Mutating a minibinder for a YbaB/EbfC family protein

The target is a YbaB/EbfC family nucleoid-associated protein from Saccharopolyspora.

Target sequence: MSSMDEIELVLEEIEQKLTVAKERGQSLVSERITEALDGDLGAIVVNGYGQLVDITLERANLRYTNESALGQQIVQTLQRAEERATAVQQQAQNSWR

Starting binder: MSERDEEAAERFVERLLEFAREHPEPVSRYLRRGFERERLAGALDNPEGAFRALERAEREAAR

The predicted pose of the binder on its target:
């Protein structure tokens, strides 16, 4: 195999891997991971990088909780969502060849 | 919770979402430092204080 043919194959493989890596990053930003707050208080959404995208509160159910419990649920639910985002990132990296 | 407290909770969430849009790190990293302190344990009682603590924590992490 000539050195010229080997270089062309390597360059093509590198371009393919860069394209795949770029698409994977865009997919992670677009990913939506939803975790529910306990007590039907709402939900938290993060993306594949674990960045907070949305929090919704179920207003009809807030009267059955208190400030401390709600704050604790927000922190715990965020942590669960972010842990799932880390797993999504690892799966995306493991699919890389 | 009262209707007034419910509105305060919604305003707190809105401010937290604004904070998250400007900070690329996962928000729980800043909240863990803030919410686990007694001042932020009752963030719904003092949303302005909780928000300032999040801003300070973000600035310290960005340095």
């Amino acid at each position: 195999m000539s050195s010229m043919d080997e270089i062309e194959l390597v360059l093509e493989e590198i371009e393919q891997k860069l394209t795949v890596a770029k698409e994977r990053g865009q997919s992670l930003v677009s990913e939506r991971i939803t975790e529910a707050l306990d007590g039907d208080l709402g939900a938290i959404v993060v993306n594949g990088y674990g960045q907070l995208v949305d929090i919704t509160l179920e207003r009809a159910n807030l009267r059955y909780t208190n400030e401390s419990a709600l704050g604790q649920q927000i922190v715990q639910t965020l942590q669960r969502a972010e842990e799932r985002a880390t797993a999504v990132q690892q799966q995306a990296q493991n699919s890389w060849r | 919770m009262s209707e007034r407290d419910e509105e305060a909770a919604e305003r707190f969430v809105e401010r937290l979402l604004e904070f998250a849009r400007e900070h690329p790190e996962p928000v729980s990293r800043y909240l863990r430092r803030g919410f686990e302190r007694e001042r932020l344990a009752g963030a719904l009682d003092n949303p302005e204080g909780a928000f300032r603590a999040l801003e300070r924590a973000e600035r310290e992490a960005a340095r």

Nothing here has been tested at the bench, so all structures and effects on binding are a model's predictions.

1. What does S28R/F35I do to the starting binder, our first template? The predicted effect is strongly negative. In the template, S28 hydrogen-bonds to target E82 and F35 rests against target V75, but the variant cannot be placed reliably. Arginine may be too bulky for the serine's spot, or isoleucine may lack the aromatic ring's reach.

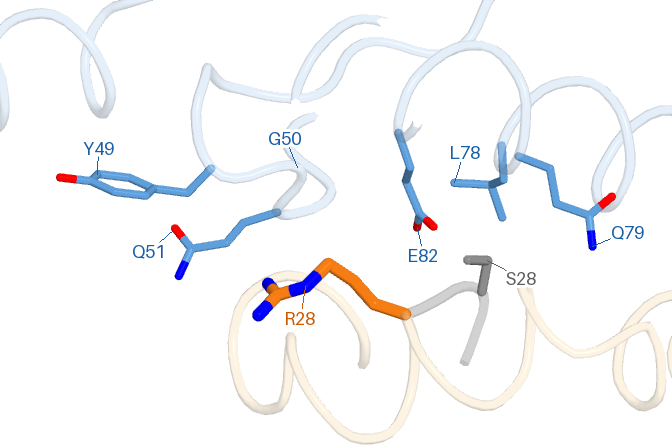
S28R, with the old side chain gray, the new one orange and target residues, including Q51, L78 and E82, blue. Throughout, dashed lines are the polar contacts of just the one model drawn; the text follows the consensus of the predictions, so the two can differ.

2. How does L16K/L17V/F35R fare? It comes out far behind in the prediction, with no dependable binding position. Both original leucines touch target L52 from the binder's first helix, while F35 meets target V75. Putting charges at two of these greasy contacts is a likely cause.

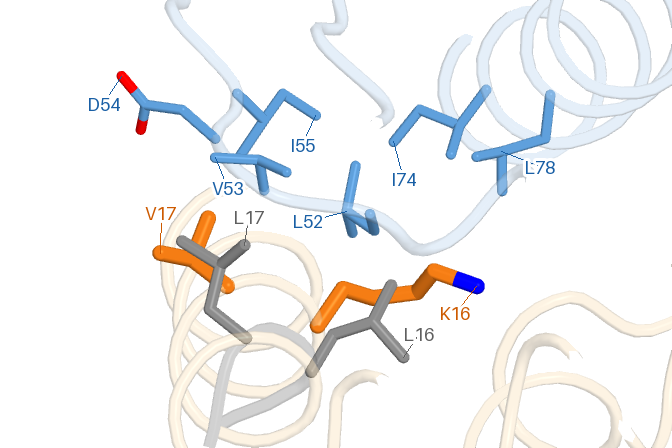
L16K and L17V near target L52, D54 and I55.

3. What about P26T/R29E/A50L? This variant is expected to be a much stronger binder and becomes the template. None of the new side chains holds a steady target contact, and position 26 stops touching target E82. Elsewhere some contacts go, while binder S28, R32 and R37 gain ones with target Q51, Y49 and V75, respectively. These exchanges do not readily explain so large a gain.

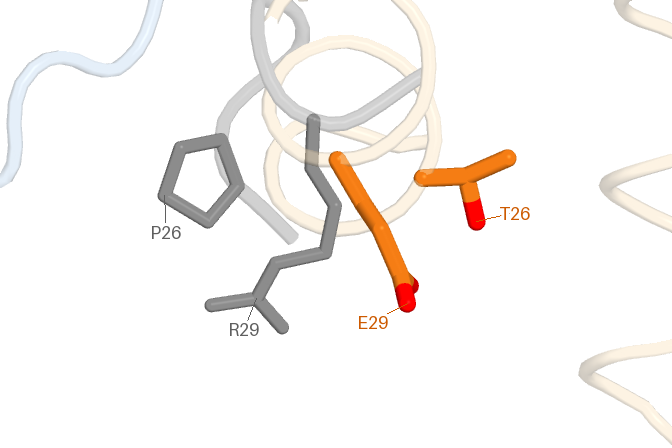
P26T and R29E on the binder.

4. Where does E10R/L40V/D45A land? Far behind the new template in the prediction. Binder E10 forms a salt bridge with target R59, L40 touches target V75, and D45 sits near the similarly charged target E67. The variant has no trustworthy modelled complex, but repulsion between two arginines could outweigh any relief from removing D45.

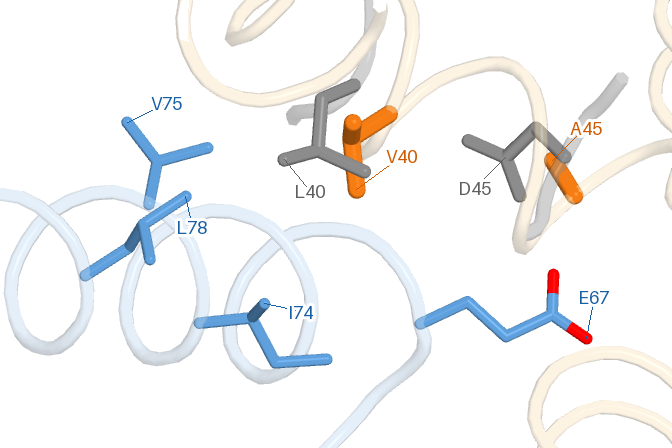
L40V and D45A with target E67, I74, V75 and L78.

5. What follows from R37E/N46S? The pair is predicted to be advantageous and joins the template. Position 37 gives up packing on target V75 and Q79 and a salt bridge to E82, while binder S46 only grazes target E67. The binder shifts, however: its S28 now meets target L78 and hydrogen-bonds to E82, and its L16 moves from target L52 to I55. The benefit may come from this reseating.

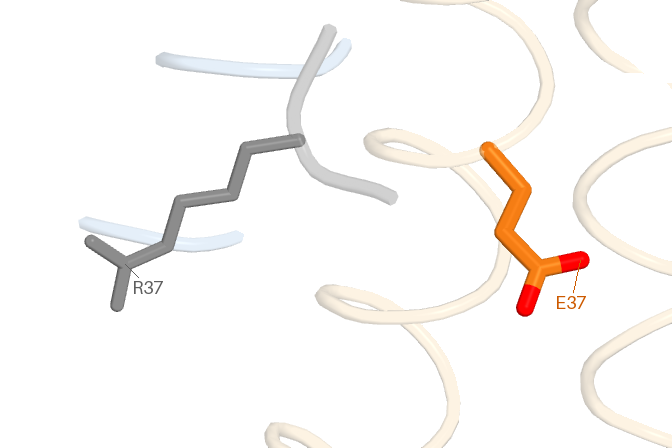
R37E in the binder's second helix.

6. How does R32T/S46K compare? It is expected to be a much weaker binder. Template R32 lies against target V75, probably using the long hydrocarbon stem that threonine lacks, whereas S46 hardly reaches the target. With no reliable placement for the variant, either mutation could be responsible.

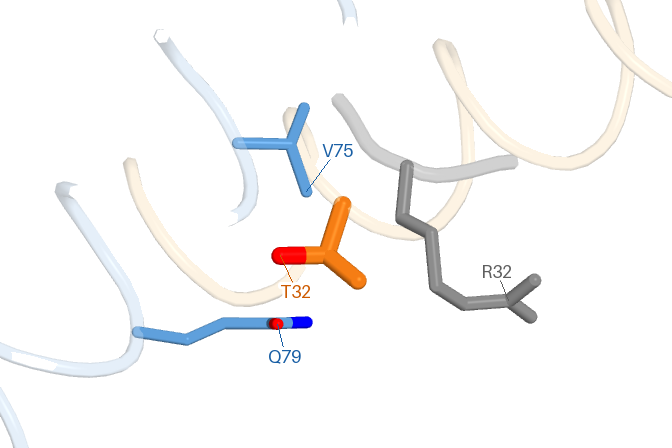
R32T beside target V75 and Q79.

7. What happens with L16G/F35A/S46T? This step is predicted to be severely damaging, and the binder's position becomes uncertain. Template L16 covers target I55, and F35 covers target G71 and V75. Glycine and alanine offer far less hydrophobic surface, and glycine may also loosen the first helix.

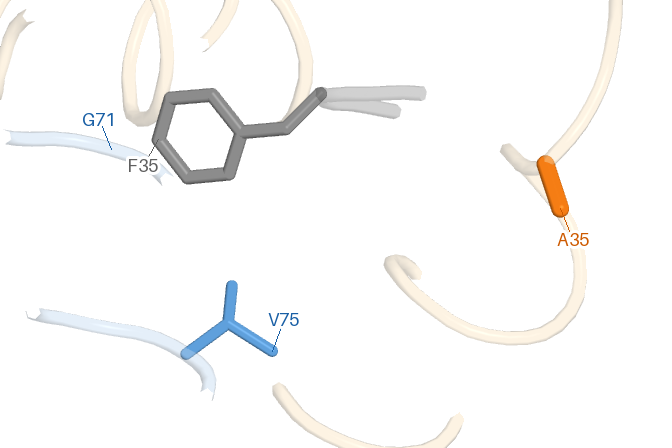
F35A opposite target G71 and V75.

8. And V13M/S28Q? The predicted effect is sharply negative, with no convincing complex. Binder V13 normally sits on target I55 and L57, while S28 fits against target L78 and E82. Both replacements are longer, so crowding is plausible, as it is for S28R in step 1.

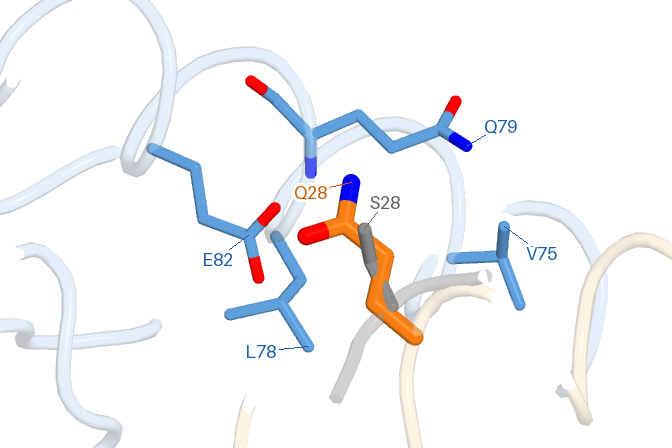
S28Q among target V75, L78, Q79 and E82.

9. What is the effect of D5H/R39D/L50D? The variant comes out far behind in the prediction. Binder H5 replaces a like-charge encounter with a hydrogen bond to target E67, which looks helpful. But D50 loses the leucine's packing on that glutamate, and D39 loses a faint contact with target S68. Adding acids near an acidic target residue may be the greater cost.

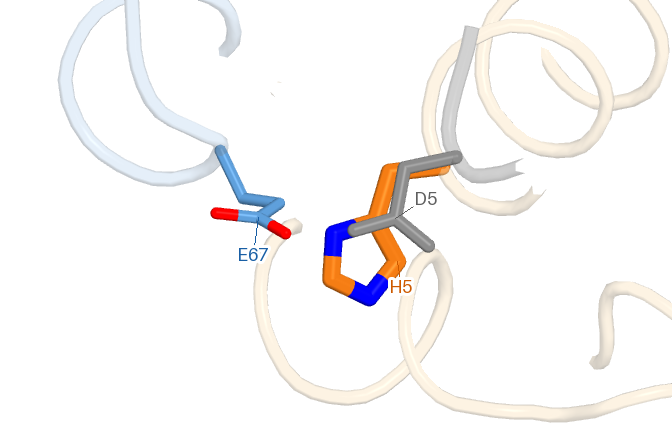
D5H next to target E67.

10. How does the template respond to A9L/E10R/L50F? Predicted binding is much weaker. Binder L9 turns glancing contacts into packing on target L62 and L70, and F50 reaches beyond target E67 to L70 and G71. Yet R10 now faces target R59 with a like charge in place of a salt bridge. As in step 4, repulsion is a suspect, though the added bulk may also hurt.

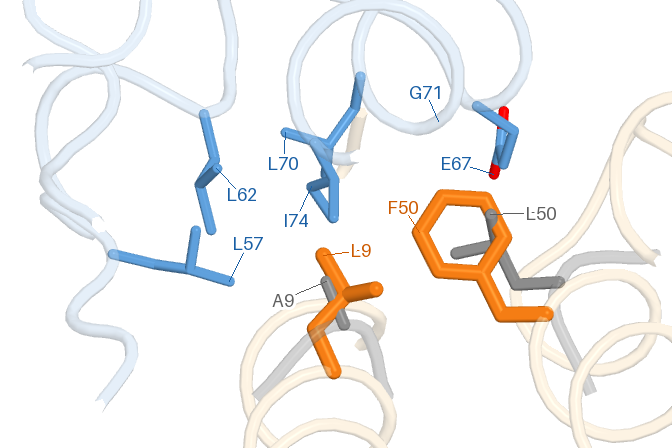
A9L and L50F with target residues including L62, E67, L70 and G71.

11. What comes of E6D/L17I/P24S? It is predicted to be tolerated, with no clear gain, so the template stays. Binder D6 still touches target R59 and L62, although positions 6 and 10 both lose their salt bridges. I17 trades target L52 for I55, and S24 keeps the hydrogen bond to target Q51, which uses the binder's backbone and so need not depend on proline.

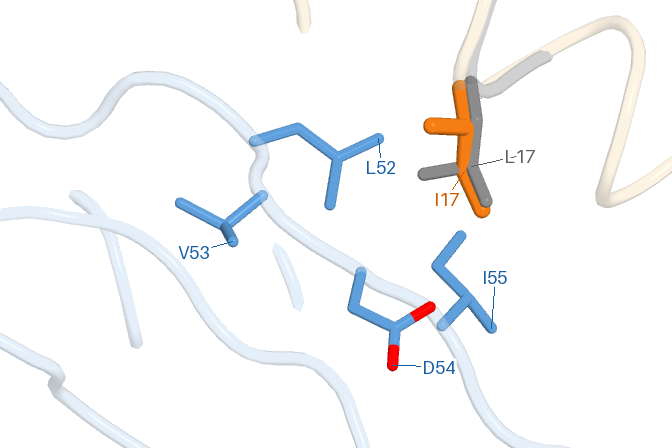
L17I alongside target L52, V53, D54 and I55.

12. Where does V13P/S46T end up? It falls far behind in the prediction and finds no settled position. V13 contacts target I55 and L57 from within the first helix, where proline would remove a backbone hydrogen bond and could cause a kink. That seems a likelier cause than the mild change at peripheral S46, though S46T is never tested alone.

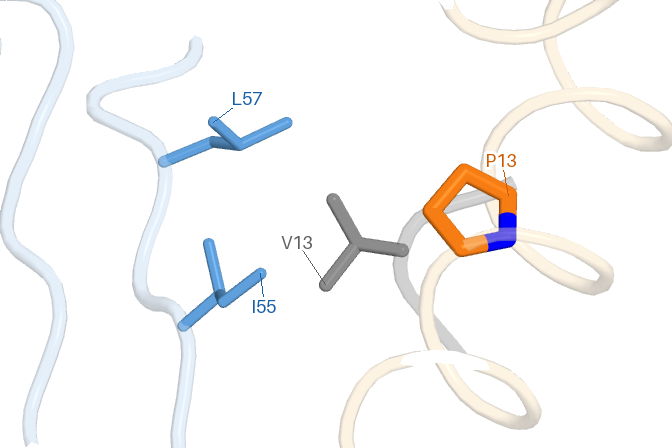
V13P facing target I55 and L57.

13. What does L44F/L50R bring? A strongly negative predicted effect. In the template, L44 packs against target S68 and shares a backbone hydrogen bond with it, while L50 leans on target E67. Arginine might seem a natural partner for that glutamate, but no reliable complex emerges, perhaps because the larger side chains do not fit.

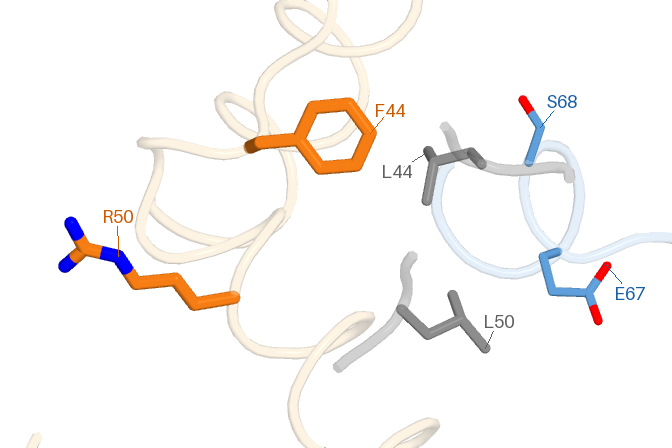
L44F and L50R near target E67 and S68.

14. How about L16M/L50A? The pair is predicted to be highly damaging, leaving the binding mode unclear. The two leucines contact target I55 and E67, respectively. Methionine changes the shape of one and alanine shortens the other, which suggests that staying nonpolar is not enough at one or both sites.

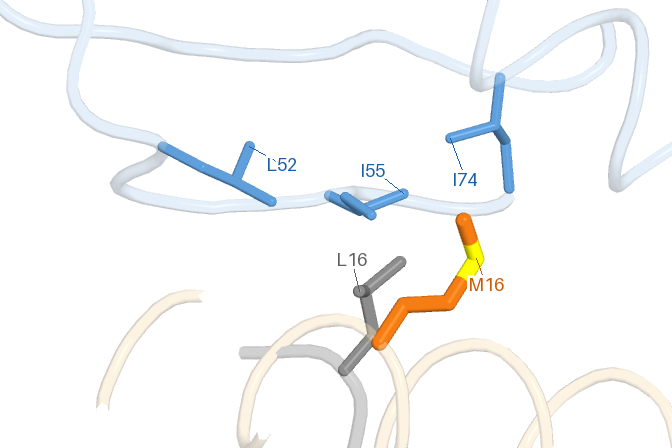
L16M with target L52, I55 and I74.

15. What does E6L/E10D do? It comes out about level in the prediction and is not carried forward. Binder L6 loses the glutamate's salt bridge and hydrogen bond but still lies against target R59 and L62, and D10 keeps a bridge to R59. Packing at position 6 and an acid at position 10 appear sufficient.

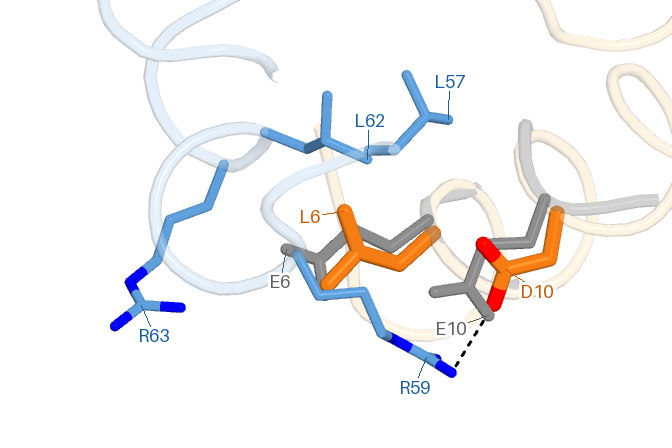
E6L and E10D around target L57, R59, L62 and R63.

16. How does E3D/L17K/L44P turn out? Predicted binding is essentially unchanged, and the template is kept. Binder K17 gives up target L52 but forms a salt bridge with target D54, and position 3 goes from brushing target R59 to a backbone hydrogen bond with it. P44 loses contact with target S68, which new packing by binder F12, L31 and D45 may offset.

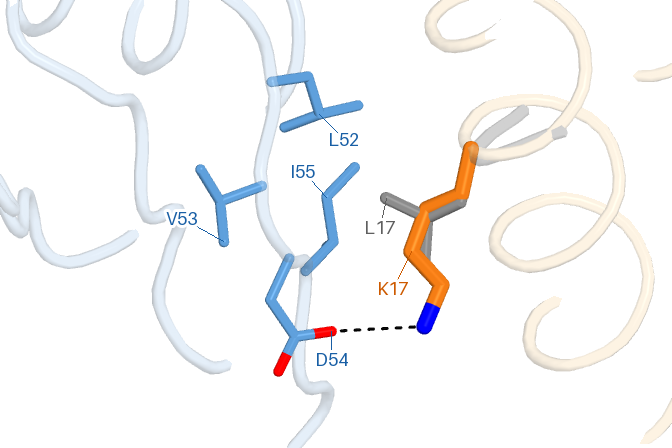
L17K beside target L52, V53, D54 and I55.

The best design overall is the template from step 5. It carries P26T/R29E/R37E/N46S/A50L, has a confidently modelled interface and comes out far ahead of the start in the prediction.

Final binder: MSERDEEAAERFVERLLEFAREHPETVSEYLRRGFEEERLAGALDSPEGLFRALERAEREAAR

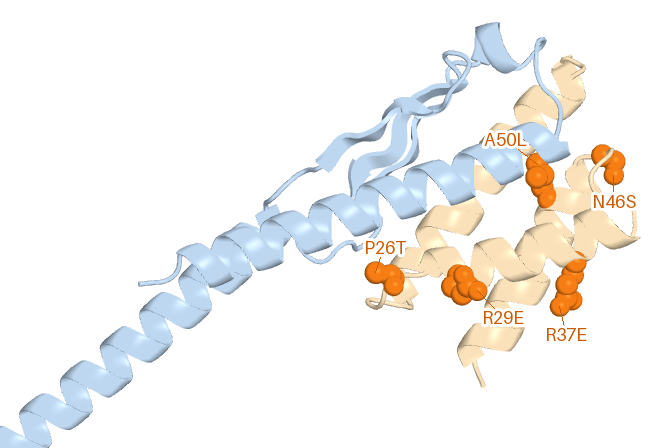
The final complex, with the target pale blue, the binder pale orange and side chains that differ from the start as orange spheres.

So what does this target want? The predictions favor hydrophobic V13 and L16 against the target strand bearing I55 and L57, with aromatic F35 and long R32 on the target helix around V75. They also favor a small hydrogen-bonding serine at position 28 beside target E82, leucine at 50 against target E67, and an acid at 10 facing target R59. Binder M1, never mutated, adds backbone hydrogen bonds to target L62, R63 and T65. Binder positions 3, 6, 17 and 24 appear more forgiving.

Because every step combines mutations, these assignments remain inferences. Still, the predictions argue against a positive charge opposite target R59, longer side chains at binder positions 13 and 28, proline or glycine in the middle of the first helix, and shrinking or charging the binder's hydrophobic residues at 16, 35 and 50.